A minibinder against a bacterial Aha1-like domain

The target, the C-terminal domain-containing Activator of Hsp90 ATPase homologue 1/2-like protein from the Terrabacteria group: MNNQMKITDKKIIITKEVNLPIQRAYELWSTTKGTSELFQTETDIELTPFGKYEIYFILDGNEGERGSETSKVLSFVPNEMISFTWNAPPSYPYVRNHSYQTHVIIRFYKLNDSKTKVELIHHAWPEGDAWDQVFDYFTKAWEFVMTNMTKIKE

The starting binder, of 84 residues: SKEEELEELLKKVVKEAKEELEKRGVDLRKFLKQIERLLSSALEVADEVEVDIEIDEEEDSVNLSIIGRDEDGEEIFSFEKRIK

Backbone model:
Amino acid sequence: MNNQMKITDKKIIITKEVNLPIQRAYELWSTTKGTSELFQTETDIELTPFGKYEIYFILDGNEGERGSETSKVLSFVPNEMISFTWNAPPSYPYVRNHSYQTHVIIRFYKLNDSKTKVELIHHAWPEGDAWDQVFDYFTKAWEFVMTNMTKIKE
Amino acid sequence: SKEEELEELLKKVVKEAKEELEKRGVDLRKFLKQIERLLSSALEVADEVEVDIEIDEEEDSVNLSIIGRDEDGEEIFSFEKRIK
């Protein structure tokens, strides 16, 4: 066995409760309209295995440098989960341009007809300083996104 | 307080961007509600929040950036919204 990249068991885990029915919470992460509301920017979500999962955080960037380009849907179970690949901002070029991508899982748990528990898991992190830097970045960036999610009503 | 910081950041957005956003037909009330939510979330997560507004004449756009920083001043996230 000789492997330059070993996948660790490191995880970013963030859990929040939202005042939304479970279908609405699922749609926030699984549709173009929902993700545009959640991330408050332009998005392109193709809900099919290996479909686009692109969120454009930097709209005036060159094509391919606007956000989560090359991220793909992995699997989804309506109202239960969606998973997709993820990379890094352009400021982390080693990770962003790498052929390997980390994985994000979003899980949904019904608390009642108007309240949902949403759990984000960002995992499958390789060993290495460059990956650790991106891990640290997303620990705070996902907290920002998940906190903003809790403020969405209806 | 976080509430006072939020109000000051919103005042900055209005002061620096209102005229250009109105020229572009942007519903200012809807826009500010969205920005308020982002800024409120940013203030909960970061020790320092900066807002930068830039009129980009080449792209004919208003660019708004929200930057969160930790207590040492290191950027922990950033968000950019471009309005054309």
């Amino acid at each position: 066995m000789n492997n330059q990249m070993k996948i660790t068991d490191k995880k970013i885990i963030i859990t929040k409760e939202v005042n939304l029915p479970i279908q609405r919470a699922y749609e926030l992460w699984s549709t173009t309209k929902g993700t545009s509301e959640l991330f408050q920017t332009e998005t392109d979500i193709e809900l099919t295995p290996f479909g686009k999962y692109e969120i454009y955080f930097i709209l005036d960037g060159n094509e391919g440098e606007r956000g989560s380009e090359t991220s793909k849907v992995l699997s989804f179970v309506p109202n239960e989960m969606i998973s997709f690949t993820w990379n890094a901002p352009p400021s982390y070029p080693y990770v962003r341009n790498h052929s390997y991508q980390t994985h994000v899982i979003i899980r949904f748990y019904k608390l009642n007809d108007s309240k949902t528990k949403v759990e984000l898991i960002h995992h499958a992190w390789p060993e290495g300083d460059a990956w650790d830097q991106v891990f640290d970045y997303f620990t705070k960036a996902w907290e920002f996104v998940m906190t903003n999610m809790t403020k969405i009503k209806e | 307080s976080k509430e006072e910081e939020l109000e000051e950041l919103l005042k900055k957005v209005v002061k620096e961007a209102k005229e250009e956003l109105e020229k572009r037909g942007v519903d200012l009330r809807k826009f500010l509600k969205q920005i308020e939510r982002l800024l409120s979330s940013a203030l909960e997560v970061a020790d320092e929040v900066e807002v930068d507004i830039e009129i980009d004449e080449e792209e004919d756009s208003v660019n708004l950036s929200i930057i969160g920083r930790d207590e040492d001043g290191e950027e922990i996230f950033s968000f950019e919204k471009r309005i054309k």

The site combines a helical face of the target, including Lys140, Glu143, Phe144, Thr147, Asn148 and Lys151, with loops carrying Gln40 and Phe57 to Asp60. The binder meets it with its second helix (contacts from 37 to 45) and third strand (76 to 82). All structures and binding effects here are computed, and none is measured. Each candidate is made from the parent, the best design so far, and compared with it.

Binding with L38W and S40N is predicted to worsen sharply. In the parent's helix, Leu38 rests on target Gln40 and Ser40 on target Lys151. The candidate has no reliable pose; the bulky tryptophan may not fit, but the two changes cannot be separated.

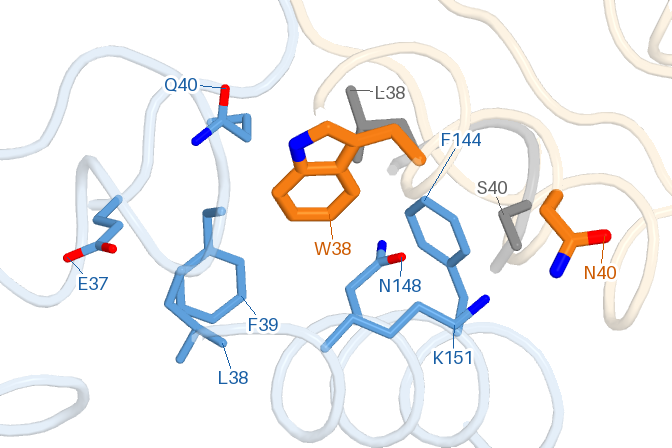
L38W and S40N near target Gln40 and Lys151, with old side chains gray, new ones orange and target residues blue. In every panel, a dashed line is a polar contact in that particular model; the text counts only contacts that most of the models share.

The candidate with A42I, E44H and I76F has far lower predicted affinity. Binder Ala42 lies against target Phe144 and Ile76 against target Lys140, while Glu44 touches target Thr147 and forms a salt bridge with Lys151. Enlarging two contact residues and removing that charge leaves the pose uncertain.

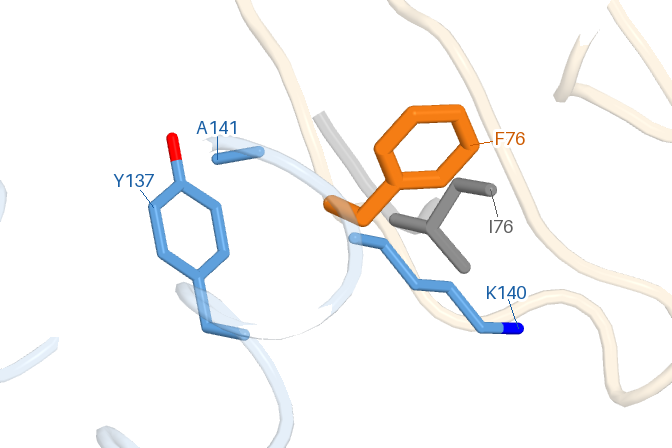
I76F with target Tyr137, Lys140 and Ala141.

Once V45Q, D56N and F79H are introduced, the modelled interaction weakens greatly and no dependable pose remains. Binder Asp56 has no steady contact and Phe79 only grazes the target, but Val45 sits on target Glu143 and Phe144. A polar amide plausibly suits that aromatic surface poorly.

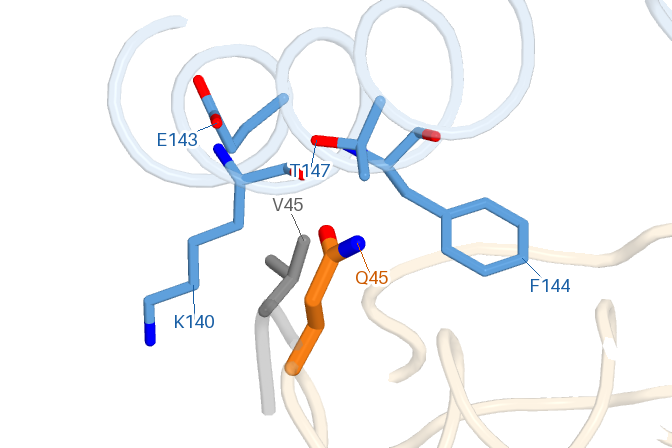
V45Q with target Glu143, Phe144 and Thr147.

Binding with R37M and F79V is predicted to improve greatly, and this candidate becomes the parent. Binder Arg37 gives up hydrogen bonds to target Gln40 and the backbone of target Glu37, while methionine keeps the contact with target Lys151 without bringing a like charge beside it. On the strand, Val79 settles against target Phe144, a contact the larger phenylalanine lacks. Either change could account for the gain.

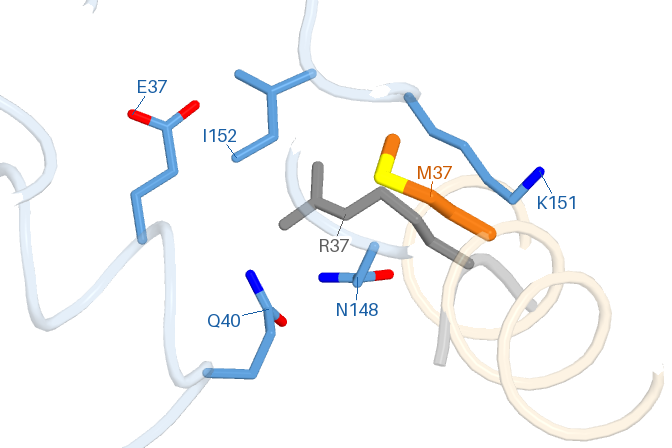
R37M with target Gln40, Asn148, Lys151 and Ile152.

The candidate with N63L and I76L has similar predicted affinity, and the parent stays. Binder Leu76 meets target Lys140 as isoleucine does, and Leu63 only brushes target Asp60. Binder Glu80 gains a hydrogen bond to the backbone of target Leu59, perhaps offset by binder Asp56 approaching the like charge of Asp60.

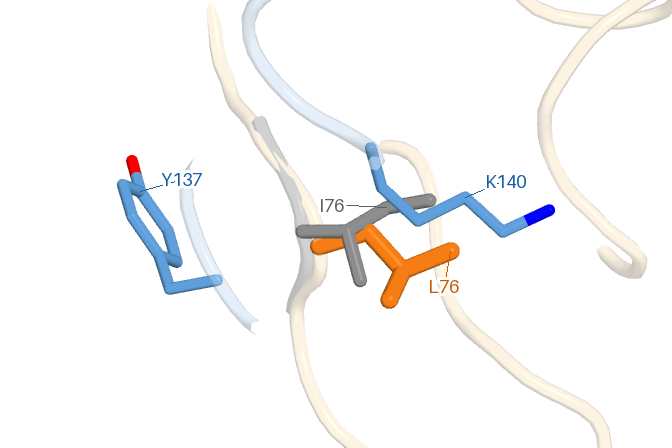
I76L with target Tyr137 and Lys140.

Once V45A, I76L and E80M are introduced, the modelled interaction weakens severely, with no trustworthy pose. Since Leu76 is tolerated in the previous candidate, suspicion falls on the other two. Alanine offers less surface to target Glu143 and Phe144, and any benefit of removing binder Glu80 from beside target Asp60 is insufficient.

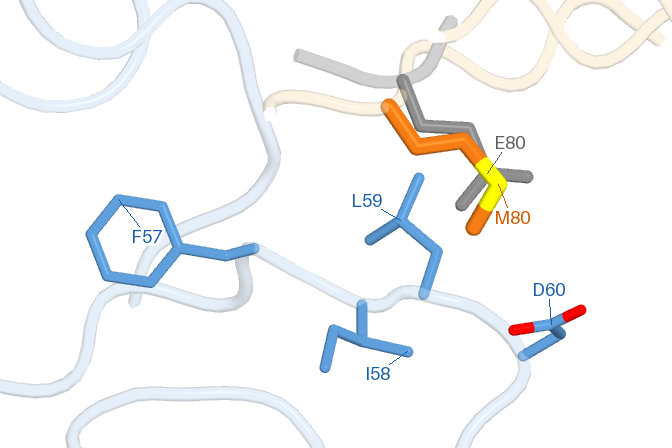
E80M with target Phe57, Ile58, Leu59 and Asp60.

Binding with L38E and R82N is predicted to worsen greatly. Binder Glu38 still touches target Gln40, but puts a charge where a hydrophobic side chain was. Neutral Asn82 hardly reaches target Asp60, with which arginine forms a salt bridge. Both may carry a cost.

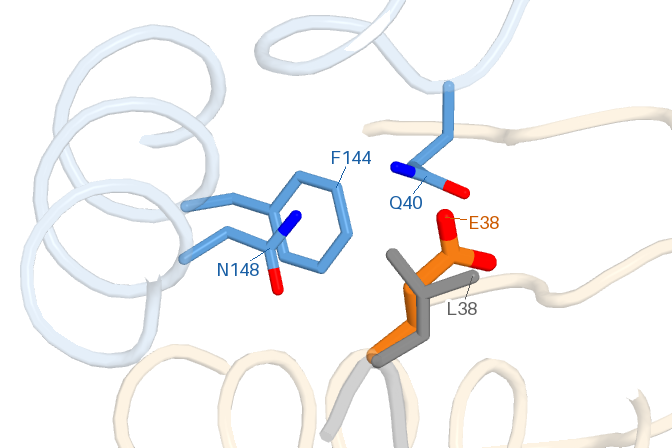
L38E with target Gln40, Phe144 and Asn148.

The candidate with M37P and V79A has much lower predicted affinity. Binder Pro37 still contacts target Lys151, though proline tends to distort a helix. Ala79 appears too short for target Phe144, and the salt bridge from binder Arg82 to target Asp60 also disappears.

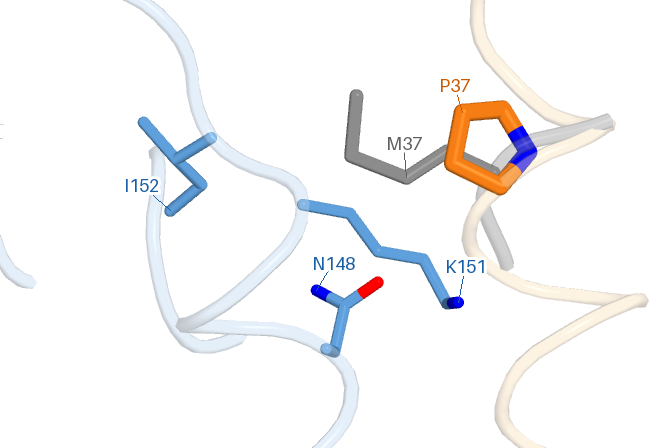
M37P with target Asn148, Lys151 and Ile152.

Once S41N and E44R are introduced, the modelled interaction weakens drastically and the pose becomes unreliable. Binder Ser41 nestles among target Phe144, Thr147 and Asn148, hydrogen-bonding to the last, and a larger residue may crowd this spot. Arginine at 44 replaces the acidic partner of target Lys151 with a like charge.

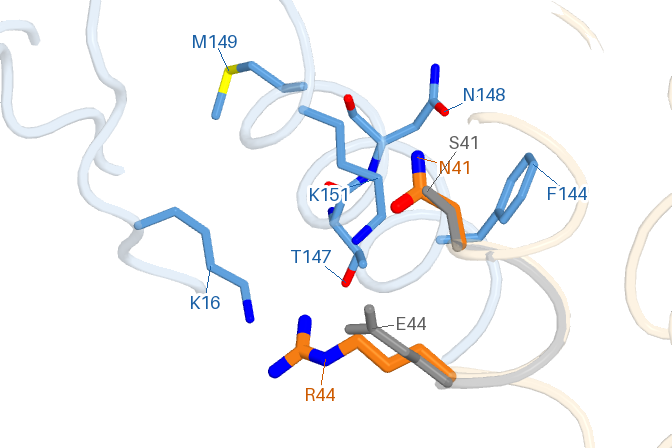
S41N and E44R, laid onto the earlier design's pose, with target Phe144, Thr147, Asn148 and Lys151.

Binding with E44G and I76V is predicted to worsen greatly, again without a settled pose. Glycine can neither pair with target Lys151 nor cover Thr147, and it generally destabilizes helices. Valine shortens the side chain that meets target Lys140.

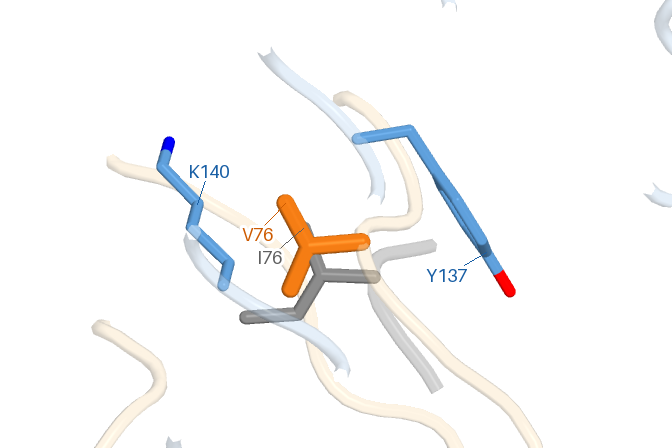
I76V with target Tyr137 and Lys140.

The candidate with E74K, S78K and R82K has higher predicted affinity and becomes the parent. Binder Lys74 barely reaches target Tyr92, Lys78 makes no steady contact, and Lys82 exchanges arginine's salt bridge for a light touch on target Leu59 and Asp60. Binder Glu80 now rests on Leu59 and hydrogen-bonds to its backbone. The lysines' own contacts do not explain the gain; better seating of the strand might.

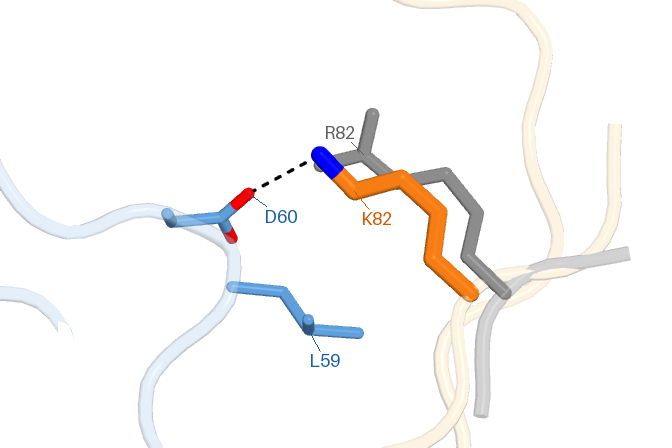
R82K with target Leu59 and Asp60.

Once V45Q, E75R and I76A are introduced, the modelled interaction weakens markedly, leaving no credible pose. Binder Glu75 only skims target Tyr137, so likelier causes are the polar group beside target Phe144 and the shortened side chain at target Lys140.

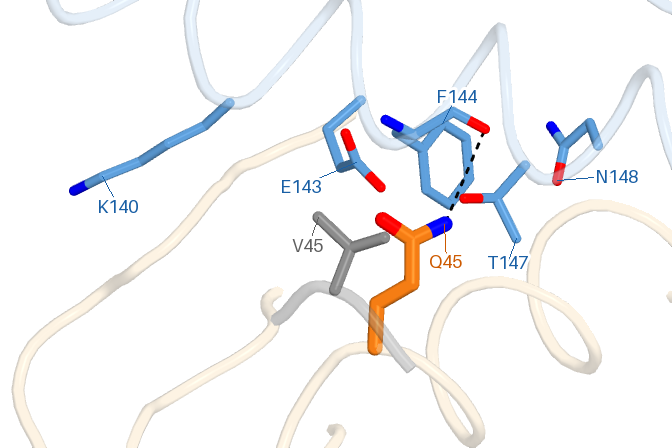
V45Q with target Glu143, Phe144 and Thr147.

Binding with K15R and E80Q is predicted to hold, and the parent stays. Binder position 15, in the first helix, has no steady contact with either side chain. Gln80 trades the hydrogen bond and packing at target Leu59 for glancing contacts along the loops, suggesting that neither that bond nor the charge is essential.

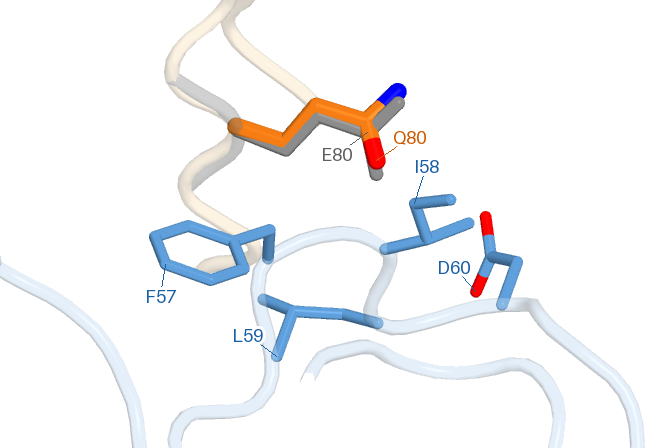
E80Q with target Phe57, Ile58, Leu59 and Asp60.

The candidate with M37E and V45N has far lower predicted affinity and no reliable pose. Glutamate might be expected to pair with target Lys151, but both changes replace hydrophobic contacts with polar groups, asparagine doing so at target Glu143 and Phe144.

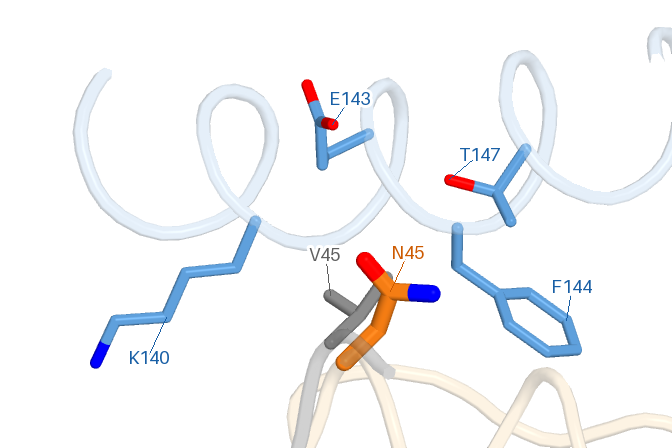
V45N with target Glu143, Phe144 and Thr147.

Once Q34N and I76L are introduced, the modelled interaction strengthens, and both changes are carried forward. Binder position 34 still only grazes target Gln40, and Leu76 still meets target Lys140. The new contacts arise elsewhere, between binder Met37 and target Ile152 and between binder Ser40 and target Lys151. The helix may sit more closely, though neither change can be credited alone.

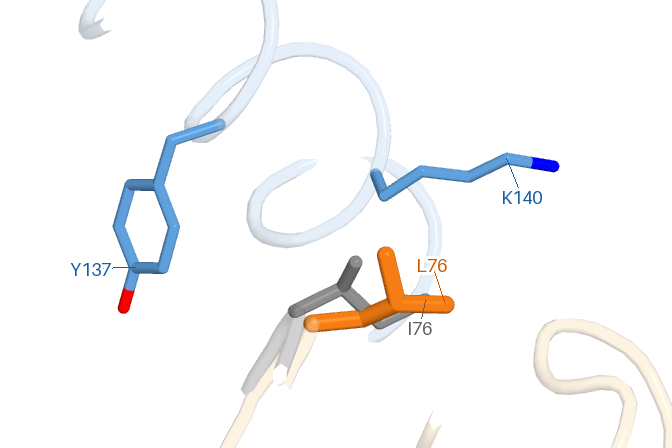
I76L with target Tyr137 and Lys140.

Binding with F77N and E80M is predicted to worsen greatly. Binder Asn77 still touches target Phe144, but without an aromatic ring. Met80 lies on target Ile58 and Leu59 in place of the backbone hydrogen bond, and binder Lys74 gains a hydrogen bond to target Tyr92. However, the new Met37 and Ser40 contacts vanish, as does a salt bridge that the parent's Lys82 makes with target Asp60.

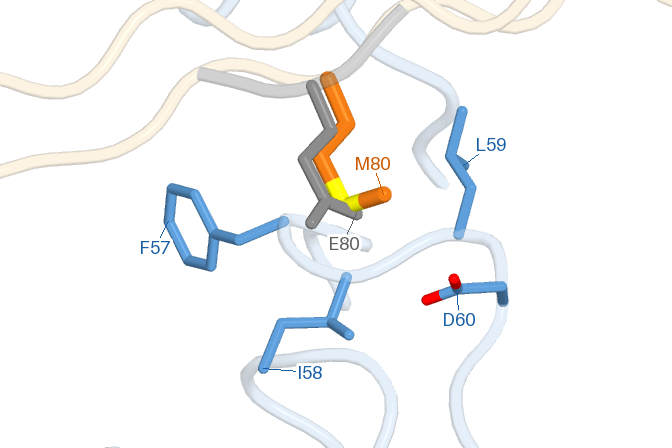
E80M with target Phe57, Ile58, Leu59 and Asp60.

The candidate with S40E and F77N has much lower predicted affinity. Binder Glu40 adds a salt bridge to target Lys151, yet Met37 again loses target Ile152. The change shared with the previous candidate is F77N, which suggests that asparagine is a poor substitute for a phenyl ring against target Phe144.

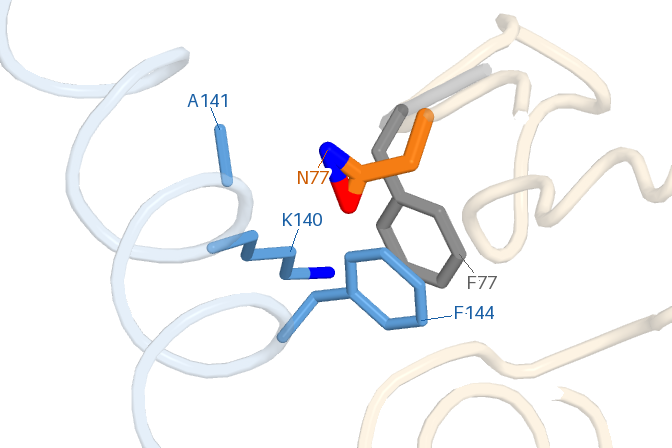
F77N with target Lys140, Ala141 and Phe144.

The best design overall carries Q34N, R37M, E74K, I76L, S78K, F79V and R82K, and has a confident modelled interface with far better predicted binding than the start: SKEEELEELLKKVVKEAKEELEKRGVDLRKFLKNIEMLLSSALEVADEVEVDIEIDEEEDSVNLSIIGRDEDGKELFKVEKKIK

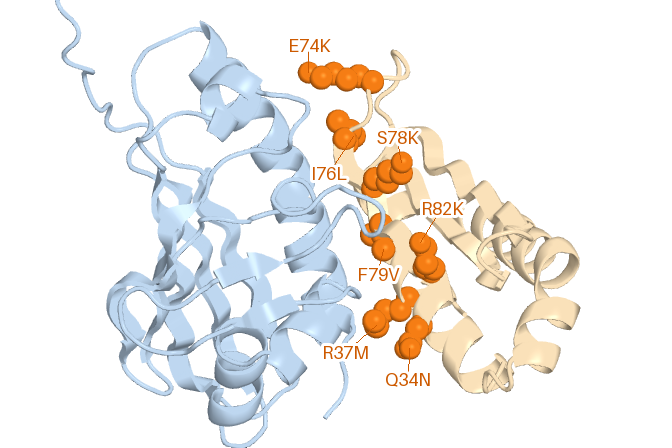
The whole final complex, with the target pale blue, the binder pale orange and side chains that differ from the start as orange spheres.

The predictions favor a binder that surrounds target Phe144 with nonpolar side chains: alanine at 42, valine at 45 and 79, and phenylalanine at 77. Along the same target helix, they favor a small serine at 41 to bond with Asn148, glutamate at 44 to pair with Lys151, methionine at 37 against Asn148, Lys151 and Ile152, and leucine or isoleucine at 76 against Lys140. At the target's loops, the best design keeps Leu38 and Lys81 on Gln40, a polar residue at 80 beside Leu59, and a positive residue at 82 near Asp60.

The predictions disfavor polar residues at binder positions 45 and 77, trimming 45, 76 or 79 to alanine, crowding 38, 41 or 42, losing the acid at 44, and proline within the contact helix. Because every candidate combines changes, these preferences are inferences, best supported at 44, 45 and 77, where the losses recur. An added salt bridge or hydrogen bond does not appear to compensate for poorer packing around target Phe144.